Substitutions in a nanobody against a Budviciaceae protein

The target was a mannosyl-glycoprotein endo-beta-N-acetylglucosamidase-like domain-containing protein from Budviciaceae.

Target sequence: MLVMSIGFSSAWASTGTMNHQEYSLNDKLESLPDLRKYPSGTQRKKAFLNAVVPIIDKQNALIRQDREWLLRKRLSQAWSSKEIARLQQICSNYRMQCSSNPEKVKWTELLKRVDTLPTHLVVAQAAAESGWGTSKLAQVNNNLFGMRCGSKTCGEPGNIKGYSAYDTVDDSVRAYMLNMNSHGAYGKLRESRAELRSQGDTVTADHLVNKLGRYSERGASYSRFLQRVLDNNEHLIIQAQNDVETASIRDEF

Starting nanobody, numbered sequentially: QVQLQESGGGLVQAGGSLRLSCTASGRTDEVARMGWFRQAPGKDREFVAAINLISGSTDNAGSVKGRFTISRDNAKNTVYLQMNSLKPEDTAVYYCAASEGVFVFPGGEFDYWGQGTQVTVSS

Co-folded model of the target and the binder:
Amino acid sequence: MLVMSIGFSSAWASTGTMNHQEYSLNDKLESLPDLRKYPSGTQRKKAFLNAVVPIIDKQNALIRQDREWLLRKRLSQAWSSKEIARLQQICSNYRMQCSSNPEKVKWTELLKRVDTLPTHLVVAQAAAESGWGTSKLAQVNNNLFGMRCGSKTCGEPGNIKGYSAYDTVDDSVRAYMLNMNSHGAYGKLRESRAELRSQGDTVTADHLVNKLGRYSERGASYSRFLQRVLDNNEHLIIQAQNDVETASIRDEF
Amino acid sequence: QVQLQESGGGLVQAGGSLRLSCTASGRTDEVARMGWFRQAPGKDREFVAAINLISGSTDNAGSVKGRFTISRDNAKNTVYLQMNSLKPEDTAVYYCAASEGVFVFPGGEFDYWGQGTQVTVSS
């Protein structure tokens, strides 16, 4: 799939009257600020985090909404055709084919996929992959994670050939988080997250950082690098999350 | 705040060899890539080579492929540019560059730059 086509998901996002909280969740960032204009260091990092952390938190809120709905419905004896369609759309979004009979759905696998990702982990990956948003790929394609499109035809004039291009930063974050939640390369991460959930443990970036790929010295080197990014920037990431909460409160009016 | 110091430049005869070094200091633990650029008088700065400090993968400009080799010593926060079979057109100021990004395309996206070291190749 060269471009994520989320027709039914878009319809849900675009339908009906929106309350103040839902309106905040539907705002999209069409491009990063020009991070290259900030001095390297804390100023640039804050600018990047303030742009990206809210987007990740918004995607996690949407994932949580679907996960909570699934948890309630998995034991239900009564499913409407509309609810079955929603279940199948969620399954499709997470690259699963689900039976129209909810009793035959692989619920354990689905719930391993439909789950949130630690914001600290995702934003640290975005920072590491994009050089805190300064890469040409991030600035031109809105592609924070180096996502490849898998097709030679995905390069458009003005886009970097061989890499996915996104209309909004939100789209690239969503695509990457769905990739982590569906692609086989992240299976170990998803298993570890599910285990933590079953034990009642908090799922943190520190728990998952070494589960991002196949075990090897090269993978271990990446995990160690990402751990340094997490450790060095924990306070800035926390501050960016707190600023989002404060801004959301102000925007209620 | 990453500082880069180049060394090893100088005058060399055509066909000769030279090794440039670049040592990074300051907050280097988030540096993911380092590379070399060069600028001849009256020309634009051009990409020479880069190395991913995490994976060890290298990337070379076509004009120096097979002649120049970039390598690293992560313990010393140092990268090297081994320059062999030097030609007069290799004459330039060579700049070390560093980036905190893993996905950095050749020719750009480096934030930290050294002061440069002169390489002169006589005919």

All structures and changes in binding described here were calculated, not measured.

The first mutant was Arg27Thr + Glu30Tyr + Gly101Phe. In CDR1, Arg27 lay near the target's like-charged Lys45, while Glu30 formed a salt bridge with that lysine and hydrogen bonds to target Asn232 and Asn233. Gly101, in CDR3, grazed target residues 128 to 131. Predicted binding was much weaker, with no reliable pose. Losing the carboxylate or crowding position 101 may have been responsible.

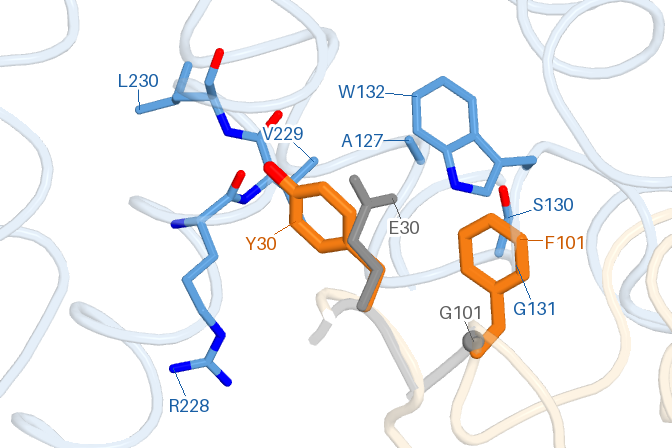
Glu30Tyr and Gly101Phe overlaid on the starting pose near target Ser130, Gly131 and Val229, with old side chains gray, new ones orange and target residues blue. Throughout, dashed lines are the polar contacts of just the one model drawn; only those that persist from model to model count as bonds in the text.

Asp29Ser + Glu30Tyr + Tyr112His also began from the starting design. Asp29 hydrogen-bonded to target Asn232 and, through its backbone, to Arg228; Tyr112 rested on target Ser40. The calculation strongly disfavored this mutant and left its placement uncertain. Removing both acids probably undermined CDR1's polar attachment.

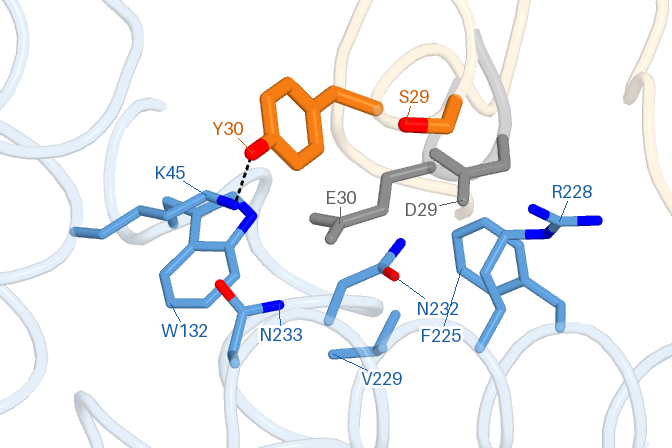
Glu30Tyr and Asp29Ser beside target Lys45, Arg228, Asn232 and Asn233.

Glu100Gly + Phe105Asp + Glu109Gly altered CDR3. Glu100 lay against target Trp132, Phe105 against Leu137, Ile160 and Tyr163, and Glu109 hydrogen-bonded to the target's Lys136 backbone. Predicted binding fell sharply, and no dependable complex emerged. The glycines may have loosened the loop, while aspartate would suit a hydrophobic patch poorly.

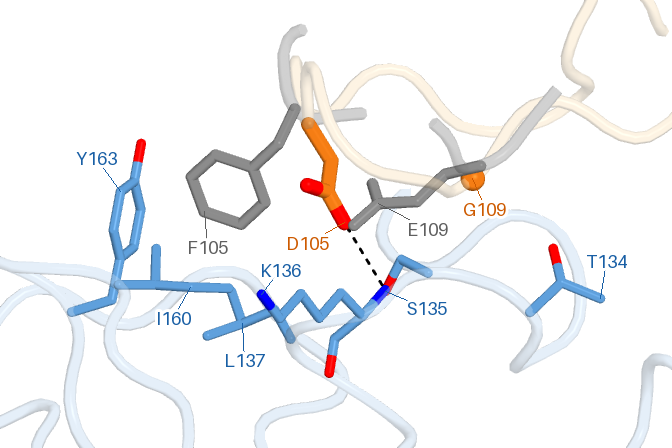
Phe105Asp and Glu109Gly near target Lys136, Leu137, Ile160 and Tyr163.

In Ile54Thr + Phe103Tyr + Phe105Asn, the CDR2 residue Ile54 had packed against target Ser221, Tyr222 and Phe225, and Phe103 had shared a backbone hydrogen bond with target Glu129. The mutant was heavily disfavored by the calculation and lacked a convincing pose. Each substitution added polarity, plausibly at the expense of hydrophobic packing.

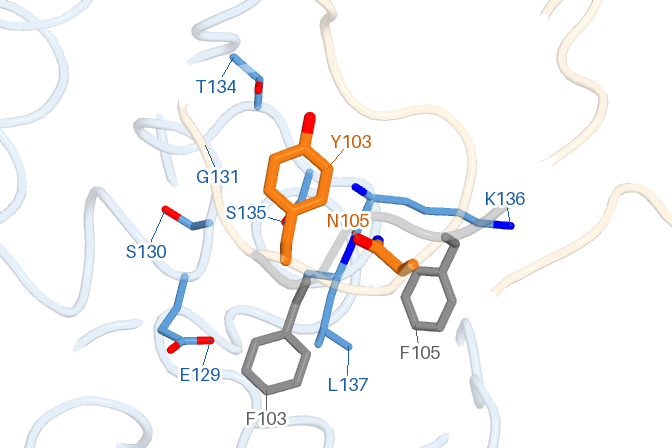
Phe103Tyr and Phe105Asn near target Glu129, Lys136 and Leu137.

Asp29Val + Ile54Leu replaced the aspartate bonded to target Asn232 and the isoleucine beside the target's aromatic rings. Predicted binding was far weaker, with no settled orientation. Valine has no hydrogen-bonding side chain and leucine branches differently from isoleucine, so either could have mattered.

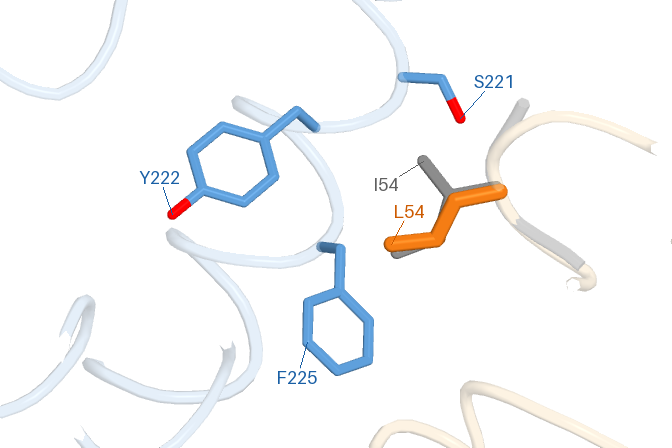
Ile54Leu beside target Ser221, Tyr222 and Phe225.

Glu30Met + Phe103Tyr + Phe105Leu changed the partner of target Lys45 and both CDR3 phenylalanines. The calculation strongly disfavored it, and the starting design remained the current lead. No trustworthy pose was available to inspect, but methionine could not have kept the salt bridge.

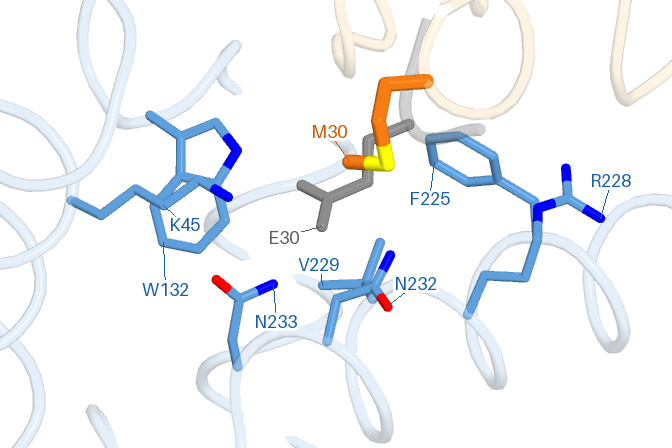
Glu30Met among target Lys45, Val229, Asn232 and Asn233.

Ser55Arg + Glu109Asp involved a CDR2 serine touching target Arg218 and the glutamate lying along target Ser135 and Lys136. Predicted binding was stronger, and this mutant became the current lead. Asp109 formed a salt bridge with target Arg36, whereas Arg55 only brushed Glu129 and Arg218. Nearby, the Ile54 backbone gained a hydrogen bond to target Ser221. The shorter acid may have helped, although its effect was not isolated.

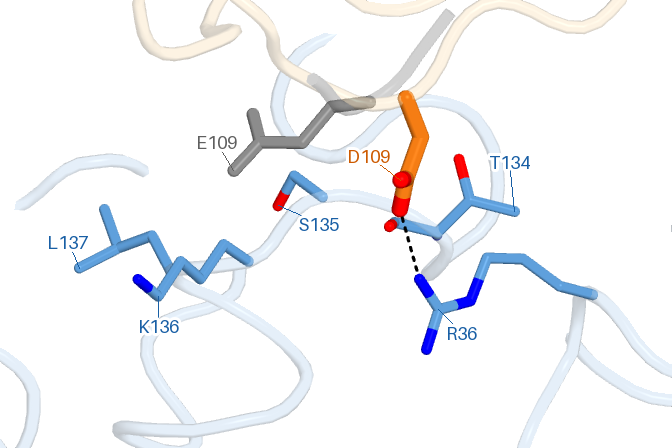
Glu109Asp near target Arg36, Ser135 and Lys136.

Arg55Asp + Gly101Ala + Val102Ile was built on that lead. Arg55 and Gly101 had made marginal contact, while Val102 touched target Ala128 and Phe225 and paired with the Ala128 backbone. The calculation favored the mutant, and all three substitutions were kept. Asp55 formed a salt bridge with target Arg218, Ala101 met Ser130, and Ile102 reached additionally to Glu129 and Tyr222. Complementary charge and fuller packing apparently outweighed Ile54's loss of its hydrogen bond and its contact with target Tyr222.

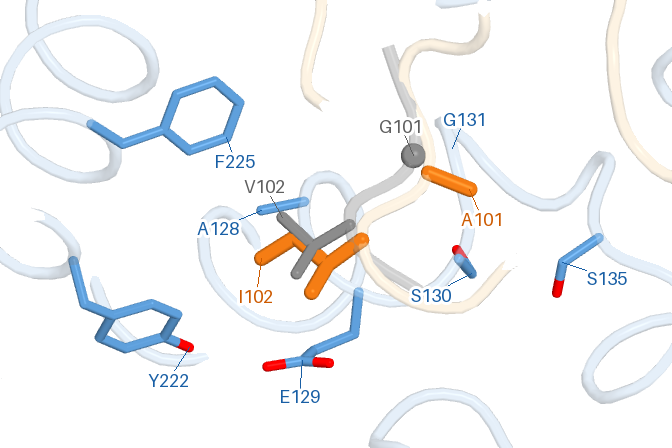
Val102Ile and Gly101Ala near target Ala128, Ser130, Tyr222 and Phe225.

Next came Val31Leu + Phe105Thr + Pro106Ala. Val31 skimmed target Phe225, Phe105 now lay on target Lys136 and Ile160, and Pro106 had no lasting partner. Stronger predicted binding made this the current lead. Leu31 and Thr105 touched the target only lightly and Ala106 had no consistent contact, so the contacts did not explain the gain. A ring at position 105 was evidently dispensable in this setting.

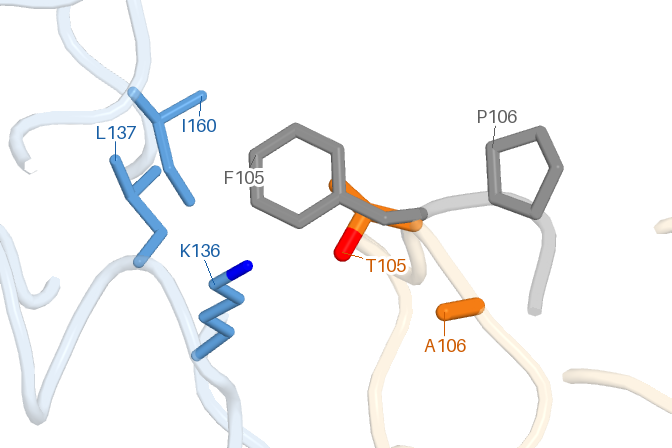
Phe105Thr and Pro106Ala near target Lys136, Leu137 and Ile160.

Glu30Asn + Leu31Tyr + Gly108Glu replaced the salt-bridging glutamate, the leucine near target Phe225, and a glycine whose backbone bonded to target Arg36. Predicted binding was much weaker, and the nanobody could not be placed with confidence. Asparagine lacks glutamate's charge and reach, though the other, bulkier replacements may also have interfered.

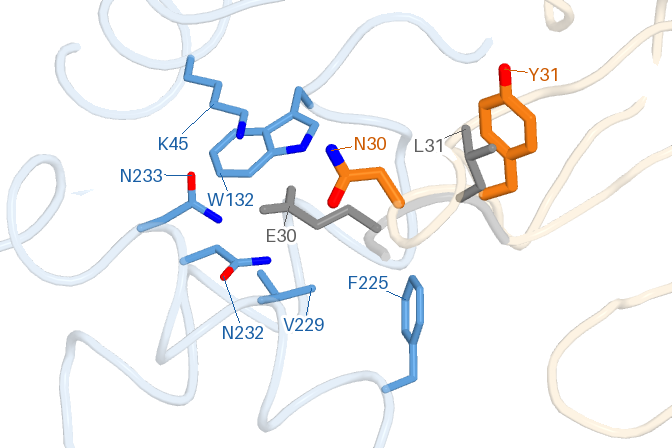
Glu30Asn and Leu31Tyr near target Lys45, Phe225, Asn232 and Asn233.

Arg27Ala + Asp29Tyr + Ile54Trp changed the arginine near target Lys45, the aspartate against Arg228 and Asn232, and the isoleucine on Ser221 and Phe225. The calculation disfavored it by a wide margin, yielding no secure pose. Any relief of charge repulsion was probably outweighed by the introduction of large rings at close contacts.

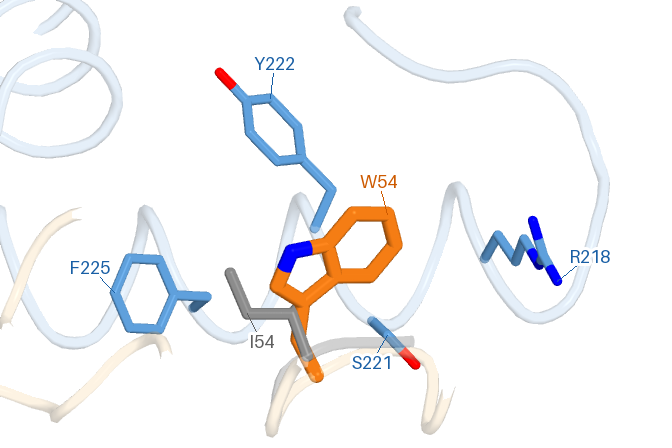
Ile54Trp overlaid on the current lead's pose beside target Ser221, Tyr222 and Phe225.

In Ala101Asn + Gly108Tyr + Asp109Gln, the alanine had lightly touched the target around Ser130, and the glycine and aspartate had hydrogen-bonded to target Arg36 and Lys136, respectively. Predicted binding dropped steeply. Asn101 packed on target Ser130 and Gly131, and Gln109 on Ser135, but both hydrogen bonds vanished, as did Phe103's backbone bond to target Glu129. New contacts, including a hydrogen bond from Glu100 to target Trp132, seemingly could not compensate.

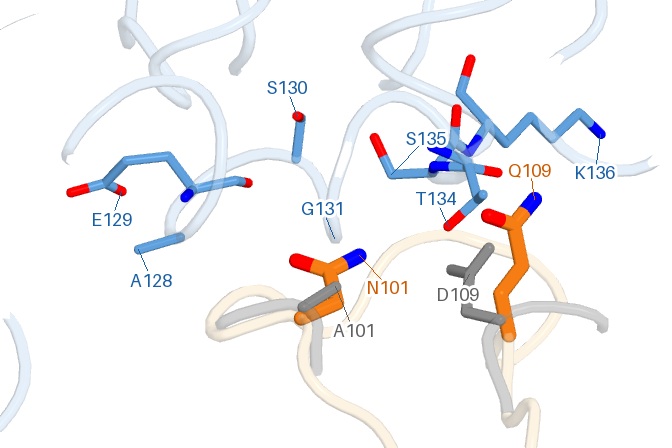
Ala101Asn and Asp109Gln near target Glu129, Ser130, Ser135 and Lys136.

Glu30Asp + Ser57Thr + Ala101Phe shortened the acid paired with target Lys45, altered a serine grazing target Arg218, and enlarged the alanine near target Ser130. This mutant was strongly disfavored by the calculation, with no clear pose, and the current lead stood. Aspartate may have fallen short of its partners, or phenylalanine may have lacked room.

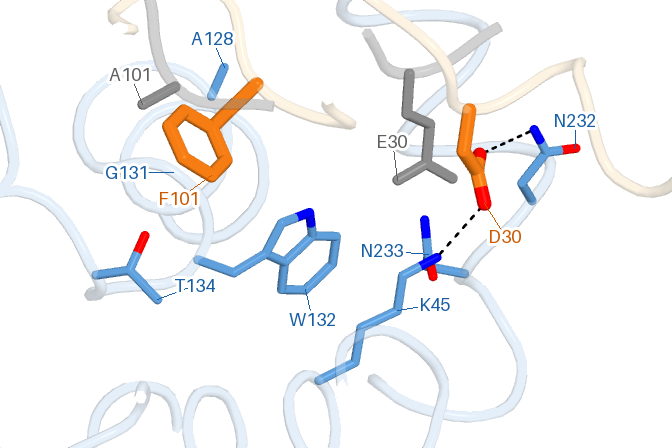
Glu30Asp and Ala101Phe near target Lys45, Gly131, Asn232 and Asn233.

Phe103Ile + Gly107Glu + Gly108Ser changed CDR3, where Phe103 packed on target Leu137 and Tyr163, Gly107 had no regular partner, and Gly108 bonded to target Arg36. Predicted binding was stronger, and the substitutions were retained. Ile103 kept the backbone bond to target Glu129 and packed on Gly146 and Tyr163. Glu107 and Ser108 made no persistent contact, but Ile102, Thr105 and Ala106 settled against target Phe225, Ile160 and Lys136, respectively, suggesting a better-seated loop.

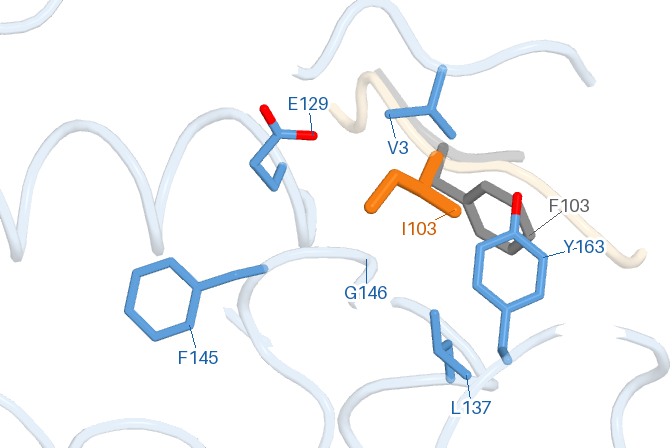
Phe103Ile near target Glu129, Leu137, Gly146 and Tyr163.

That mutant was the best overall, with a confidently modelled interface and much stronger predicted binding than the start. It carried Val31Leu + Ser55Asp + Gly101Ala + Val102Ile + Phe103Ile + Phe105Thr + Pro106Ala + Gly107Glu + Gly108Ser + Glu109Asp.

Final sequence: QVQLQESGGGLVQAGGSLRLSCTASGRTDELARMGWFRQAPGKDREFVAAINLIDGSTDNAGSVKGRFTISRDNAKNTVYLQMNSLKPEDTAVYYCAASEAIIVTAESDFDYWGQGTQVTVSS

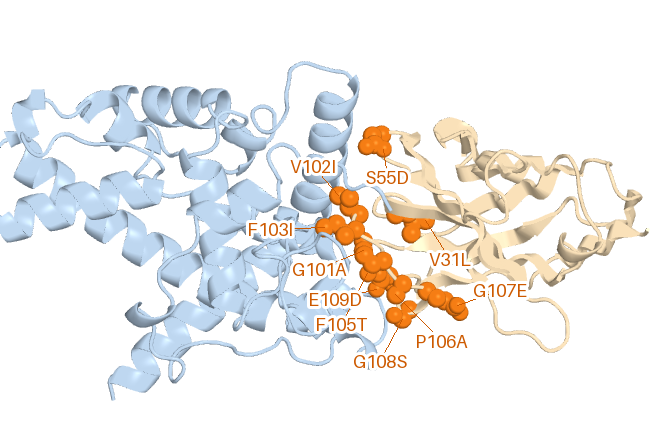
The whole final complex, with the target pale blue, the nanobody pale orange and side chains differing from the start as orange spheres.

Because substitutions always came in groups, the lessons for individual positions are inferences. The predictions favored acidic binder residues facing the target's positive and polar groups: Glu30 at Lys45, Asn232 and Asn233, Asp29 at Arg228 and Asn232, Asp55 at Arg218, and Asp111 at Arg44. They favored isoleucines at binder positions 54 and 102 against target Tyr222 and Phe225, and at 103 against Tyr163. Backbone hydrogen bonds held binder residues 102 and 103 to target Ala128 and Glu129, while Asp109 bonded to the target's Lys136 backbone. Alanine suited position 101, and threonine sufficed at 105. The calculations argued against residues larger than alanine at 101, tyrosine at 103, and replacing Asp29, Glu30 or Ile54, since every mutant with such a change had much weaker predicted binding.